# Shaping a minibinder to holo-[acyl-carrier-protein] synthase

A tryptophan sits in one face of bacterial holo-[acyl-carrier-protein] synthase, with phenylalanines nearby and arginines around them. That face was the site for a 63-residue minibinder. All structures and binding outcomes here came from computational prediction, not measurement.

Target sequence: MRIIGLGTDIVEISRIKAVLEKFSGRFHDRVYTEMELMLGESKSGHIAYYAGRWAAKEAAAKALGCGIGENCAFTDIEILNDDNGRPILTFSGAAAKFAESLNVSEVKLSISHENHYAVATVIICGEDN

Starting binder: MSEAALDFLTDIAIYLLRNGAFDEYFDEDLKLKEDPKSPDPAVDRRAREMIDEFRRRFPDEDI

Folding the sequences together gives this model.
Amino acid sequence: MRIIGLGTDIVEISRIKAVLEKFSGRFHDRVYTEMELMLGESKSGHIAYYAGRWAAKEAAAKALGCGIGENCAFTDIEILNDDNGRPILTFSGAAAKFAESLNVSEVKLSISHENHYAVATVIICGEDN
Amino acid sequence: MSEAALDFLTDIAIYLLRNGAFDEYFDEDLKLKEDPKSPDPAVDRRAREMIDEFRRRFPDEDI
Repeated sequence: MRIIGLGTDIVEISRIKAVLEKFSGRFHDRVYTEMELMLGESKSGHIAYYAGRWAAKEAAAKALGCGIGENCAFTDIEILNDDNGRPILTFSGAAAKFAESLNVSEVKLSISHENHYAVATVIICGEDN
Repeated sequence: MSEAALDFLTDIAIYLLRNGAFDEYFDEDLKLKEDPKSPDPAVDRRAREMIDEFRRRFPDEDI
């Protein structure tokens, strides 16, 4: 097991609130998967939820080493919860193919937020060849 | 604002958020500032290109 990459990102929650209020579904559809939107509807304090996922997706793209773009769209990254409420990150589409090319076997994610900021850290691990 | 213009402006907003330049470009009402500038010249160049393209494609829209 080896570390392929590490990423961190911090975002001001009020910024996410502003773009959600102005662009609403357009922002949602570009950044979040359908399942993330459904999960977010049930959350009290839902702006922090979306800000945390934003930070997590940015951190994941940094950890992959490609950034958000052709090899990794925001919607290629999905963060749902396990039975204990812990966020679980998975890749799909182009990001899954890129992660496969790097022999990614495990993704670790932690999200934290307070009144003003959300921060996420992602560690991407692969198997030794 | 037309749907196409809103789509394009959304992409500009996402770019600025990703690059930590949102406040340098948008005011509290989410209107584009008169002389926007961030401390990163590469971000400014890209953002100006996107804004110029928006204005070419949507000349009657107010941002």

The binder's first helix lay across target F23, F27 and W54, while its second helix and a loop reached target R15, A18 and K22. Mutations below are always in the binder, and the enzyme's residues are marked as the target's.

## 1. D7→E/T10→E

D7 formed salt bridges with target R26 and R30, and T10 lay against both arginines and target F23. Compared with the starting design, the mutant gave much looser predicted binding. E10 paired with both arginines, while E7 kept only the bridge to R26. Placing a carboxylate beside the target's aromatic ring may have cost more than the new pairs returned.

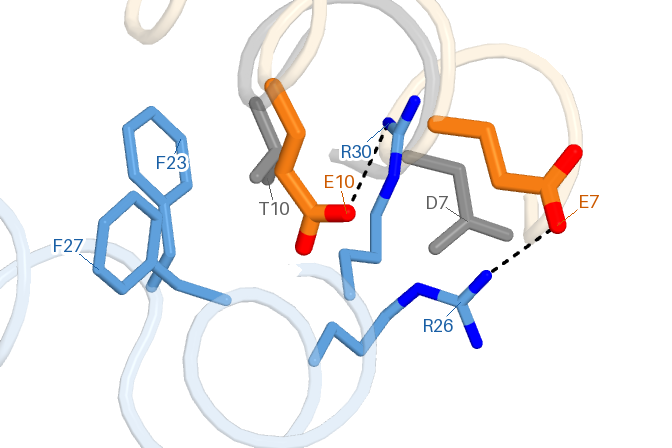
D7→E/T10→E near target F23, R26 and R30, with old side chains in gray, new ones in orange and target residues in blue. These views use one predicted model apiece and draw its polar contacts as dashes; the text follows the consensus of the predictions, so the two can differ.

## 2. L17→V/L30→W

L17 touched target R15, V19 and W54; L30, in the loop, rested on target A18 and K22. With both mutations, the computed verdict was essentially no change, and neither was kept. V17 lost target V19, while W30 reached it and F23. Either both hydrophobic swaps were tolerated, or a loss offset a gain.

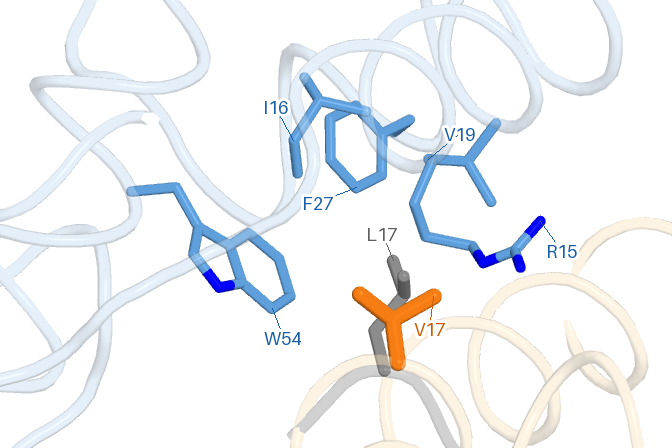
L17→V near target R15, V19 and W54.

## 3. E3→Y/L17→F

E3 only grazed target R26, and L17 sat among target R15, V19 and W54. The change seemed to hurt predicted binding badly. Y3 leaned on target R26, and F17 gained target V11 and I16 but lost V19. The ring may have been too bulky there, though the contacts alone did not explain the drop.

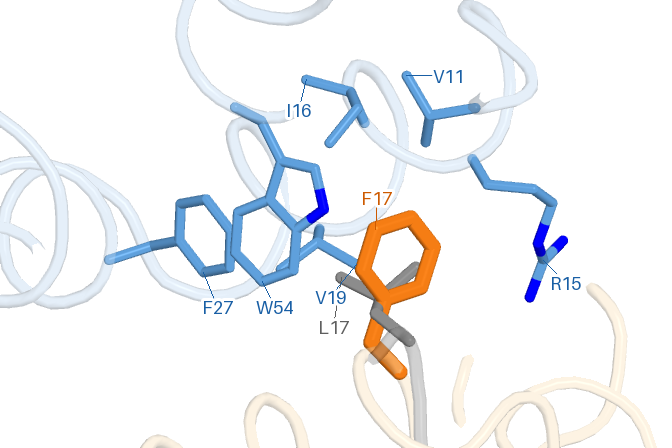
L17→F near target V11, R15, I16 and W54.

## 4. L6→M/T10→L

L6 touched only target R26, and T10 met target F23, R26 and R30. As a result of these mutations, predicted affinity increased, and the mutant became the running best. M6 added target F23 and L10 added F27, although D7 lost its bridge to target R30. Covering the two rings with nonpolar side chains probably helped, but the credit belonged to the pair.

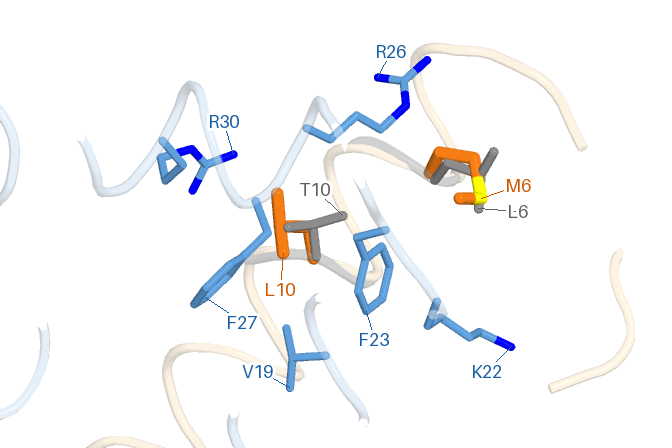
L6→M/T10→L near target F23, R26, F27 and R30.

## 5. L9→W/I14→E

L9 lay on target F23, and I14 against target F27 and R30. This mutant's modelled binding was far weaker than that of the running best. W9 found no new partner, while E14 formed a salt bridge with target R30 and left F27. Trading aromatic cover for a charge was a likely cost.

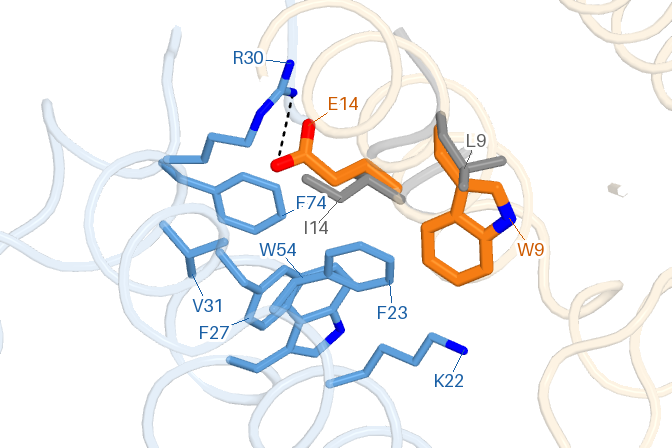
L9→W/I14→E near target F23, F27 and R30.

## 6. E3→D/R18→Q

E3 now paired with target R26, while R18 lay against target W54, I68 and F74 and bridged to E58. The prediction showed no real change from the running best, which stayed. D3 kept its salt bridge, and Q18 hydrogen-bonded to target E58 while still touching W54 and F74. A neutral hydrogen-bond donor could apparently stand in for arginine.

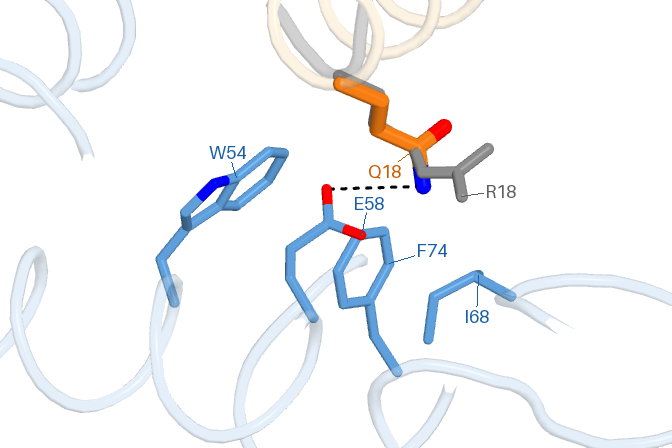
R18→Q near target W54, E58, I68 and F74.

## 7. L17→N/R18→L

L17 rested on target R15 and W54, and R18 paired with target E58 beside the same tryptophan. Against the running best, these mutations produced far looser predicted binding. N17 hydrogen-bonded to target R15 and E58, but L18 lost W54 and F74, and binder A13 and I14 came off target F23 and F27. Reversing the nonpolar and polar positions seemed to unsettle the helix's packing.

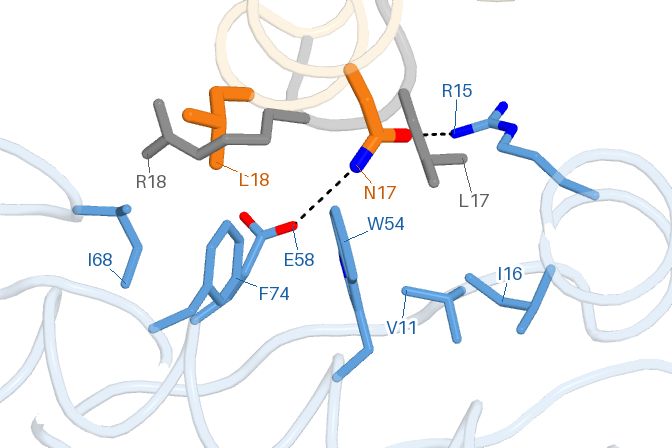
L17→N/R18→L near target R15, W54, E58 and I68.

## 8. L9→V/L17→N

L9 covered target F23, and L17 touched target R15 and W54. The computed verdict was severe impairment. The model could not place the binder reliably, leaving no contacts to read. Asparagine at 17 had now appeared in two poor mutants, suggesting a need for a nonpolar side chain.

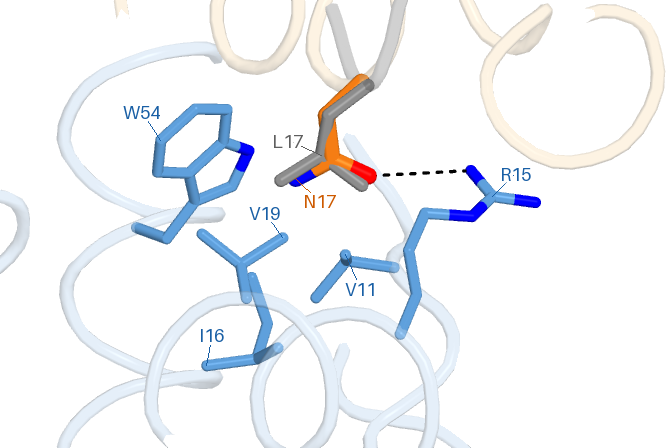
L17→N near target R15, V19 and W54.

## 9. D29→N/L30→M

D29 had no consistent partner on the target, and L30 touched target A18 and K22. The change seemed to help predicted binding, and it was carried forward. M30 kept both contacts and reached target F23, while N29 remained unengaged. Flexible methionine may have fitted this edge well, but tryptophan had also reached that ring without a net gain, so removing the charge at 29 may have mattered too.

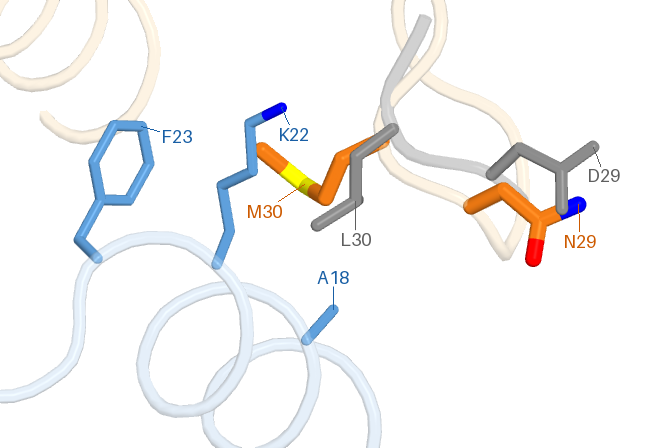
D29→N/L30→M near target A18, K22 and F23.

## 10. I14→L/F22→M

I14 sat against target F27 and R30, and F22, in the second helix, against target R15 and V19. Predicted affinity held, and the running best was retained. L14 added target W54, while M22 lost V19. Both positions appeared to accept another hydrophobic residue.

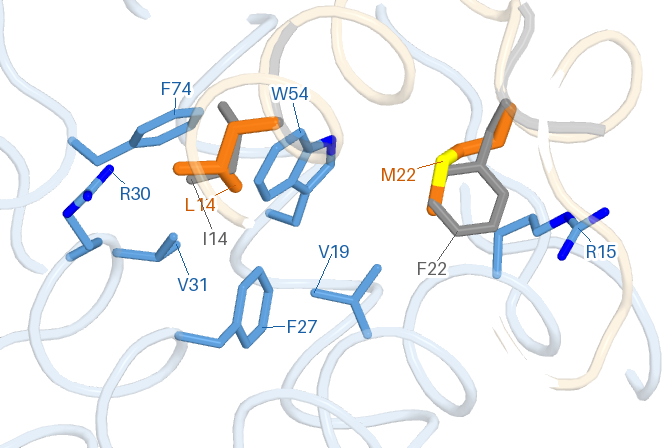
I14→L/F22→M near target R15, V19, F27 and W54.

## 11. A13→I/L17→E

A13 touched target F23, and L17 met target R15, V19 and W54. Modelled binding was much weaker than that of the running best, and no dependable pose emerged. Burying a carboxylate near target W54 would be costly, though isoleucine might also have crowded position 13.

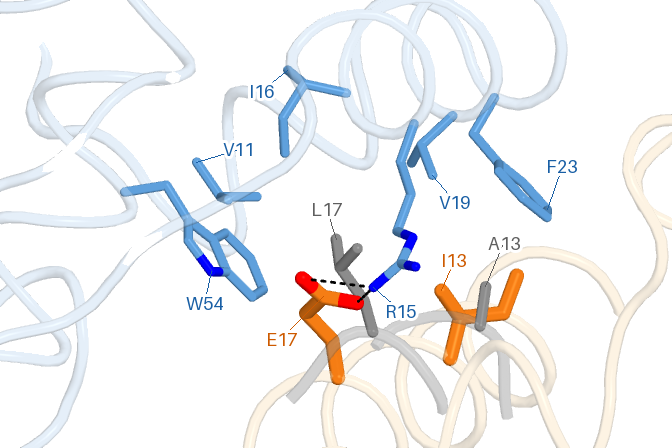
A13→I/L17→E near target R15, V19, F23 and W54.

## 12. A13→L/I14→K

A13 faced target F23, and I14 lay on target F27 and R30. The prediction was a large regression from the running best. The binder's placement was too uncertain to interpret. Lysine would bring a positive charge to an aromatic patch beside target R30, and leucine might not fit where alanine had.

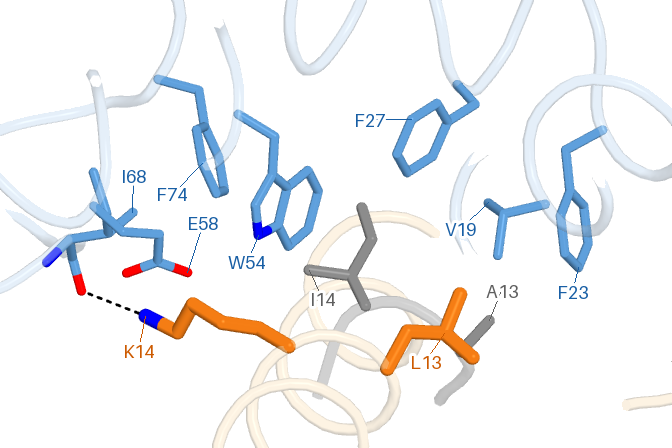
A13→L/I14→K near target F23, F27 and W54.

## 13. R18→L/M30→R

R18 bridged to target E58 amid W54, I68 and F74, while M30 touched target A18, K22 and F23. The mutant produced far looser predicted binding than the running best. L18 kept its neighbours but could offer target E58 no polar partner; R30 of the binder paired with target E21 and left F23. Either loss could have been responsible, although leucine at 18 had now fared badly twice.

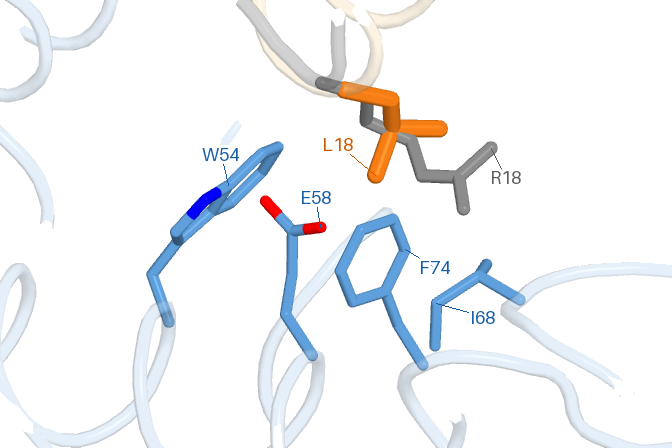
R18→L near target W54, E58, I68 and F74.

## 14. E3→D/F22→L

E3 formed a salt bridge with target R26, and F22 touched target R15 and V19. The computed verdict was improvement, making this the running best. D3 kept the bridge, L22 touched only target R15, and binder L17 shifted from R15 toward target F27. The smaller residue may have let the helix settle, but methionine at 22 and aspartate at 3 had each appeared in neutral mutants, so the cause remained uncertain.

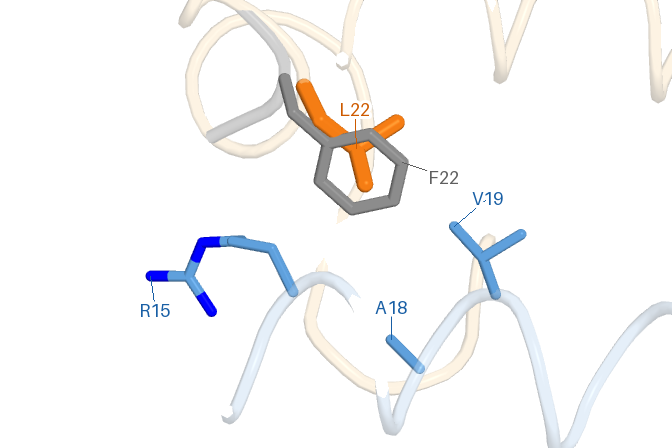
F22→L near target R15, A18 and V19.

## 15. L10→Q/L17→T

L10 lay among target F23, R26, F27 and R30, and L17 against target I16, F27 and W54. The change seemed to hurt predicted binding greatly. Q10 kept the same neighbours, while T17 touched only target R15 and W54. Polar groups at two hydrophobic positions probably shed their water without adequate compensation.

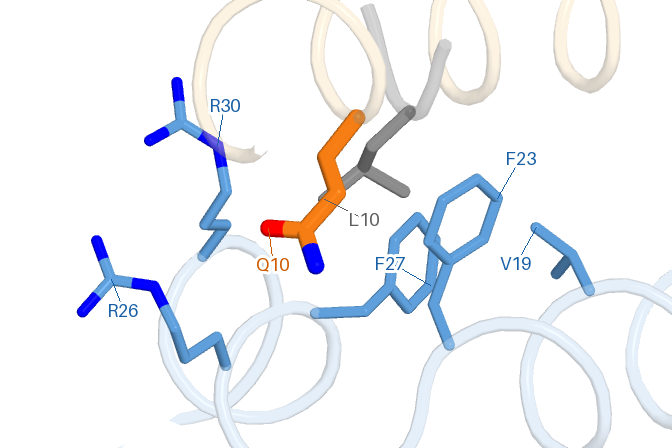
L10→Q near target F23, R26, F27 and R30.

## 16. L10→Q/L22→Q

L10 spanned target F23, R26, F27 and R30, and L22 leaned on target R15. With these mutations, predicted affinity decreased, though less steeply than in the previous mutant. Q10 hydrogen-bonded to the target backbone at R26 and F27, and Q22 did so at R15. Those bonds apparently did not replace the leucines' nonpolar packing.

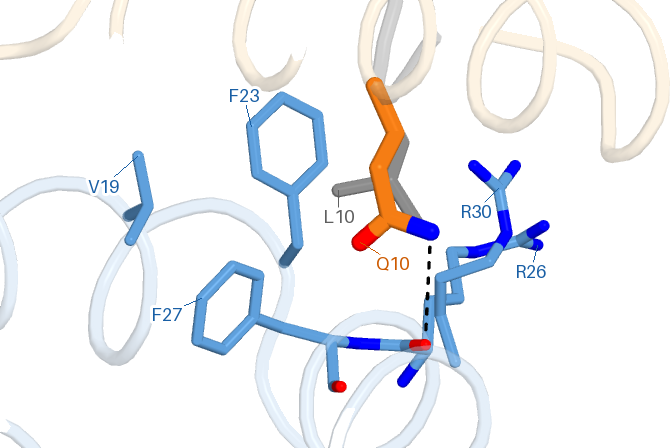
L10→Q near target F23, R26 and F27.

## 17. M6→D/L22→W

M6 touched target F23 and R26, and L22 touched target R15. This mutant's modelled binding was far weaker than that of the running best. D6 bridged to target R26 but left F23, as did binder M30, while W22 added target V19. Uncovering F23 was a plausible cost, and tryptophan's bulk may have contributed.

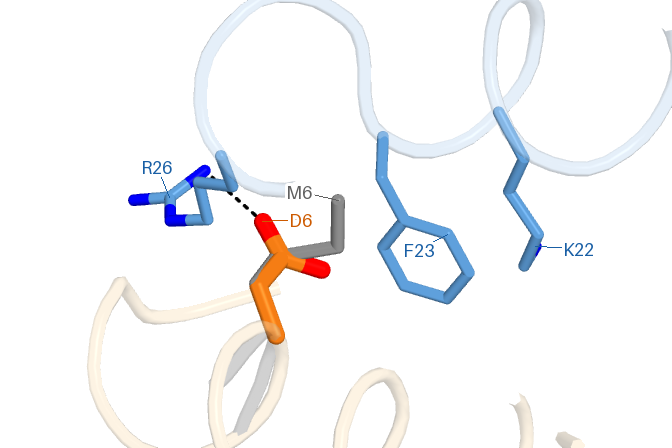
M6→D near target K22, F23 and R26.

## 18. D23→E/E28→D

D23 lay against target R15, close to the like charge of target E12, and E28 only brushed target A18. The prediction was level with the running best, so neither mutation was kept. E23 gained a salt bridge to target R15 but remained near E12, and D28 stayed marginal. Exposed ion pairs often add little because water competes for them.

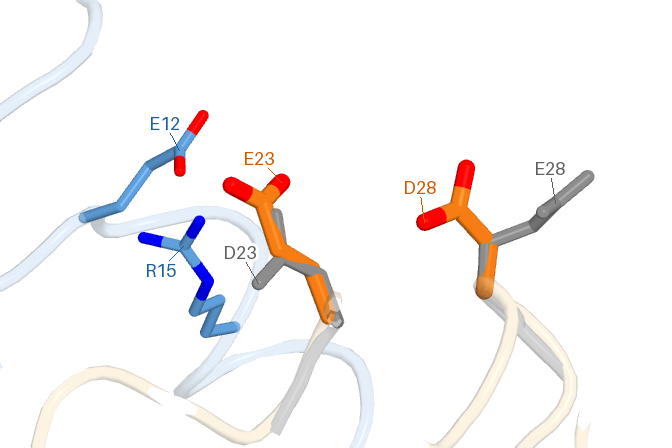
D23→E/E28→D near target E12 and R15.

## 19. A13→V/R18→Q

A13 touched target F23, and R18 bridged to target E58 beside W54, I68 and F74. The mutant produced about equivalent predicted binding and did not replace the running best. V13 added target V19, and Q18 stayed against target W54, E58 and F74. Position 13 evidently had room for valine, and glutamine again seemed acceptable at 18.

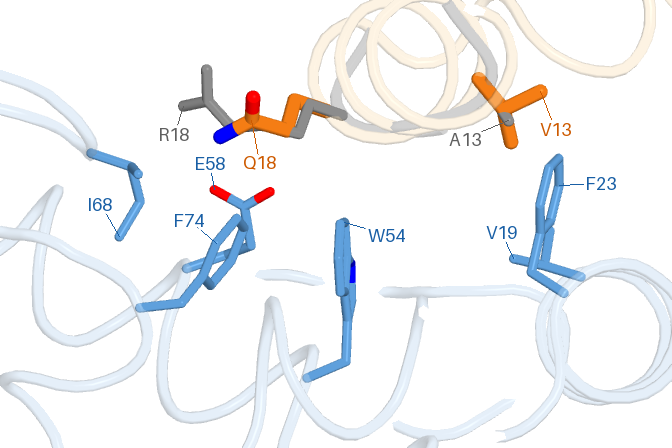
A13→V/R18→Q near target V19, F23, W54 and E58.

## What this target wants from a binder

The best design overall was mutant 14, carrying E3→D/L6→M/T10→L/F22→L/D29→N/L30→M. Its interface was modelled with confidence, and its predicted binding was far better than the starting design's.

Final binder: MSDAAMDFLLDIAIYLLRNGALDEYFDENMKLKEDPKSPDPAVDRRAREMIDEFRRRFPDEDI

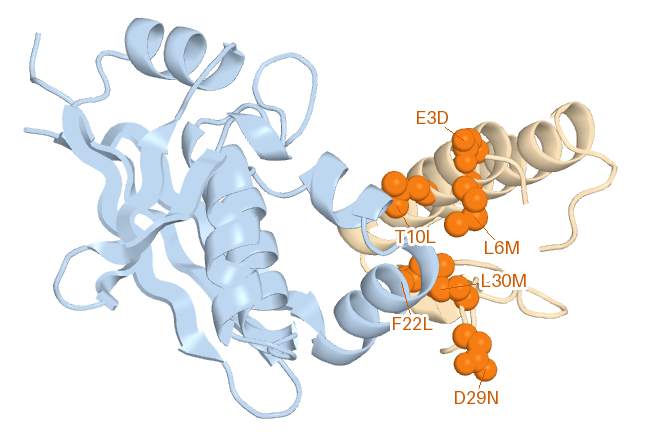
The whole final complex, with the target in pale blue, the binder in pale orange and side chains that differ from the start as orange spheres.

The predictions favored nonpolar cover over target F23, F27 and W54. In the binder, that meant methionine at 6 and 30, leucine at 9 and 10, isoleucine or leucine at 14, and leucine, or perhaps valine, at 17. Alanine or valine suited position 13, and leucine at 22 lay against target R15.

Polar groups were favored at the rim: acids at binder positions 3, 7 and 11 facing target R26 and R30, and arginine or glutamine at 18 facing target E58.

Since mutations came in pairs, individual attributions remained inferences. Even so, the predictions argued against putting charges or amides at 10 and 17, charges at 6, 14 and 30, an aromatic ring at 17, or leucine at 18. Mutants that gained a salt bridge at the expense of packing on the target's aromatic rings were consistently predicted to bind worse.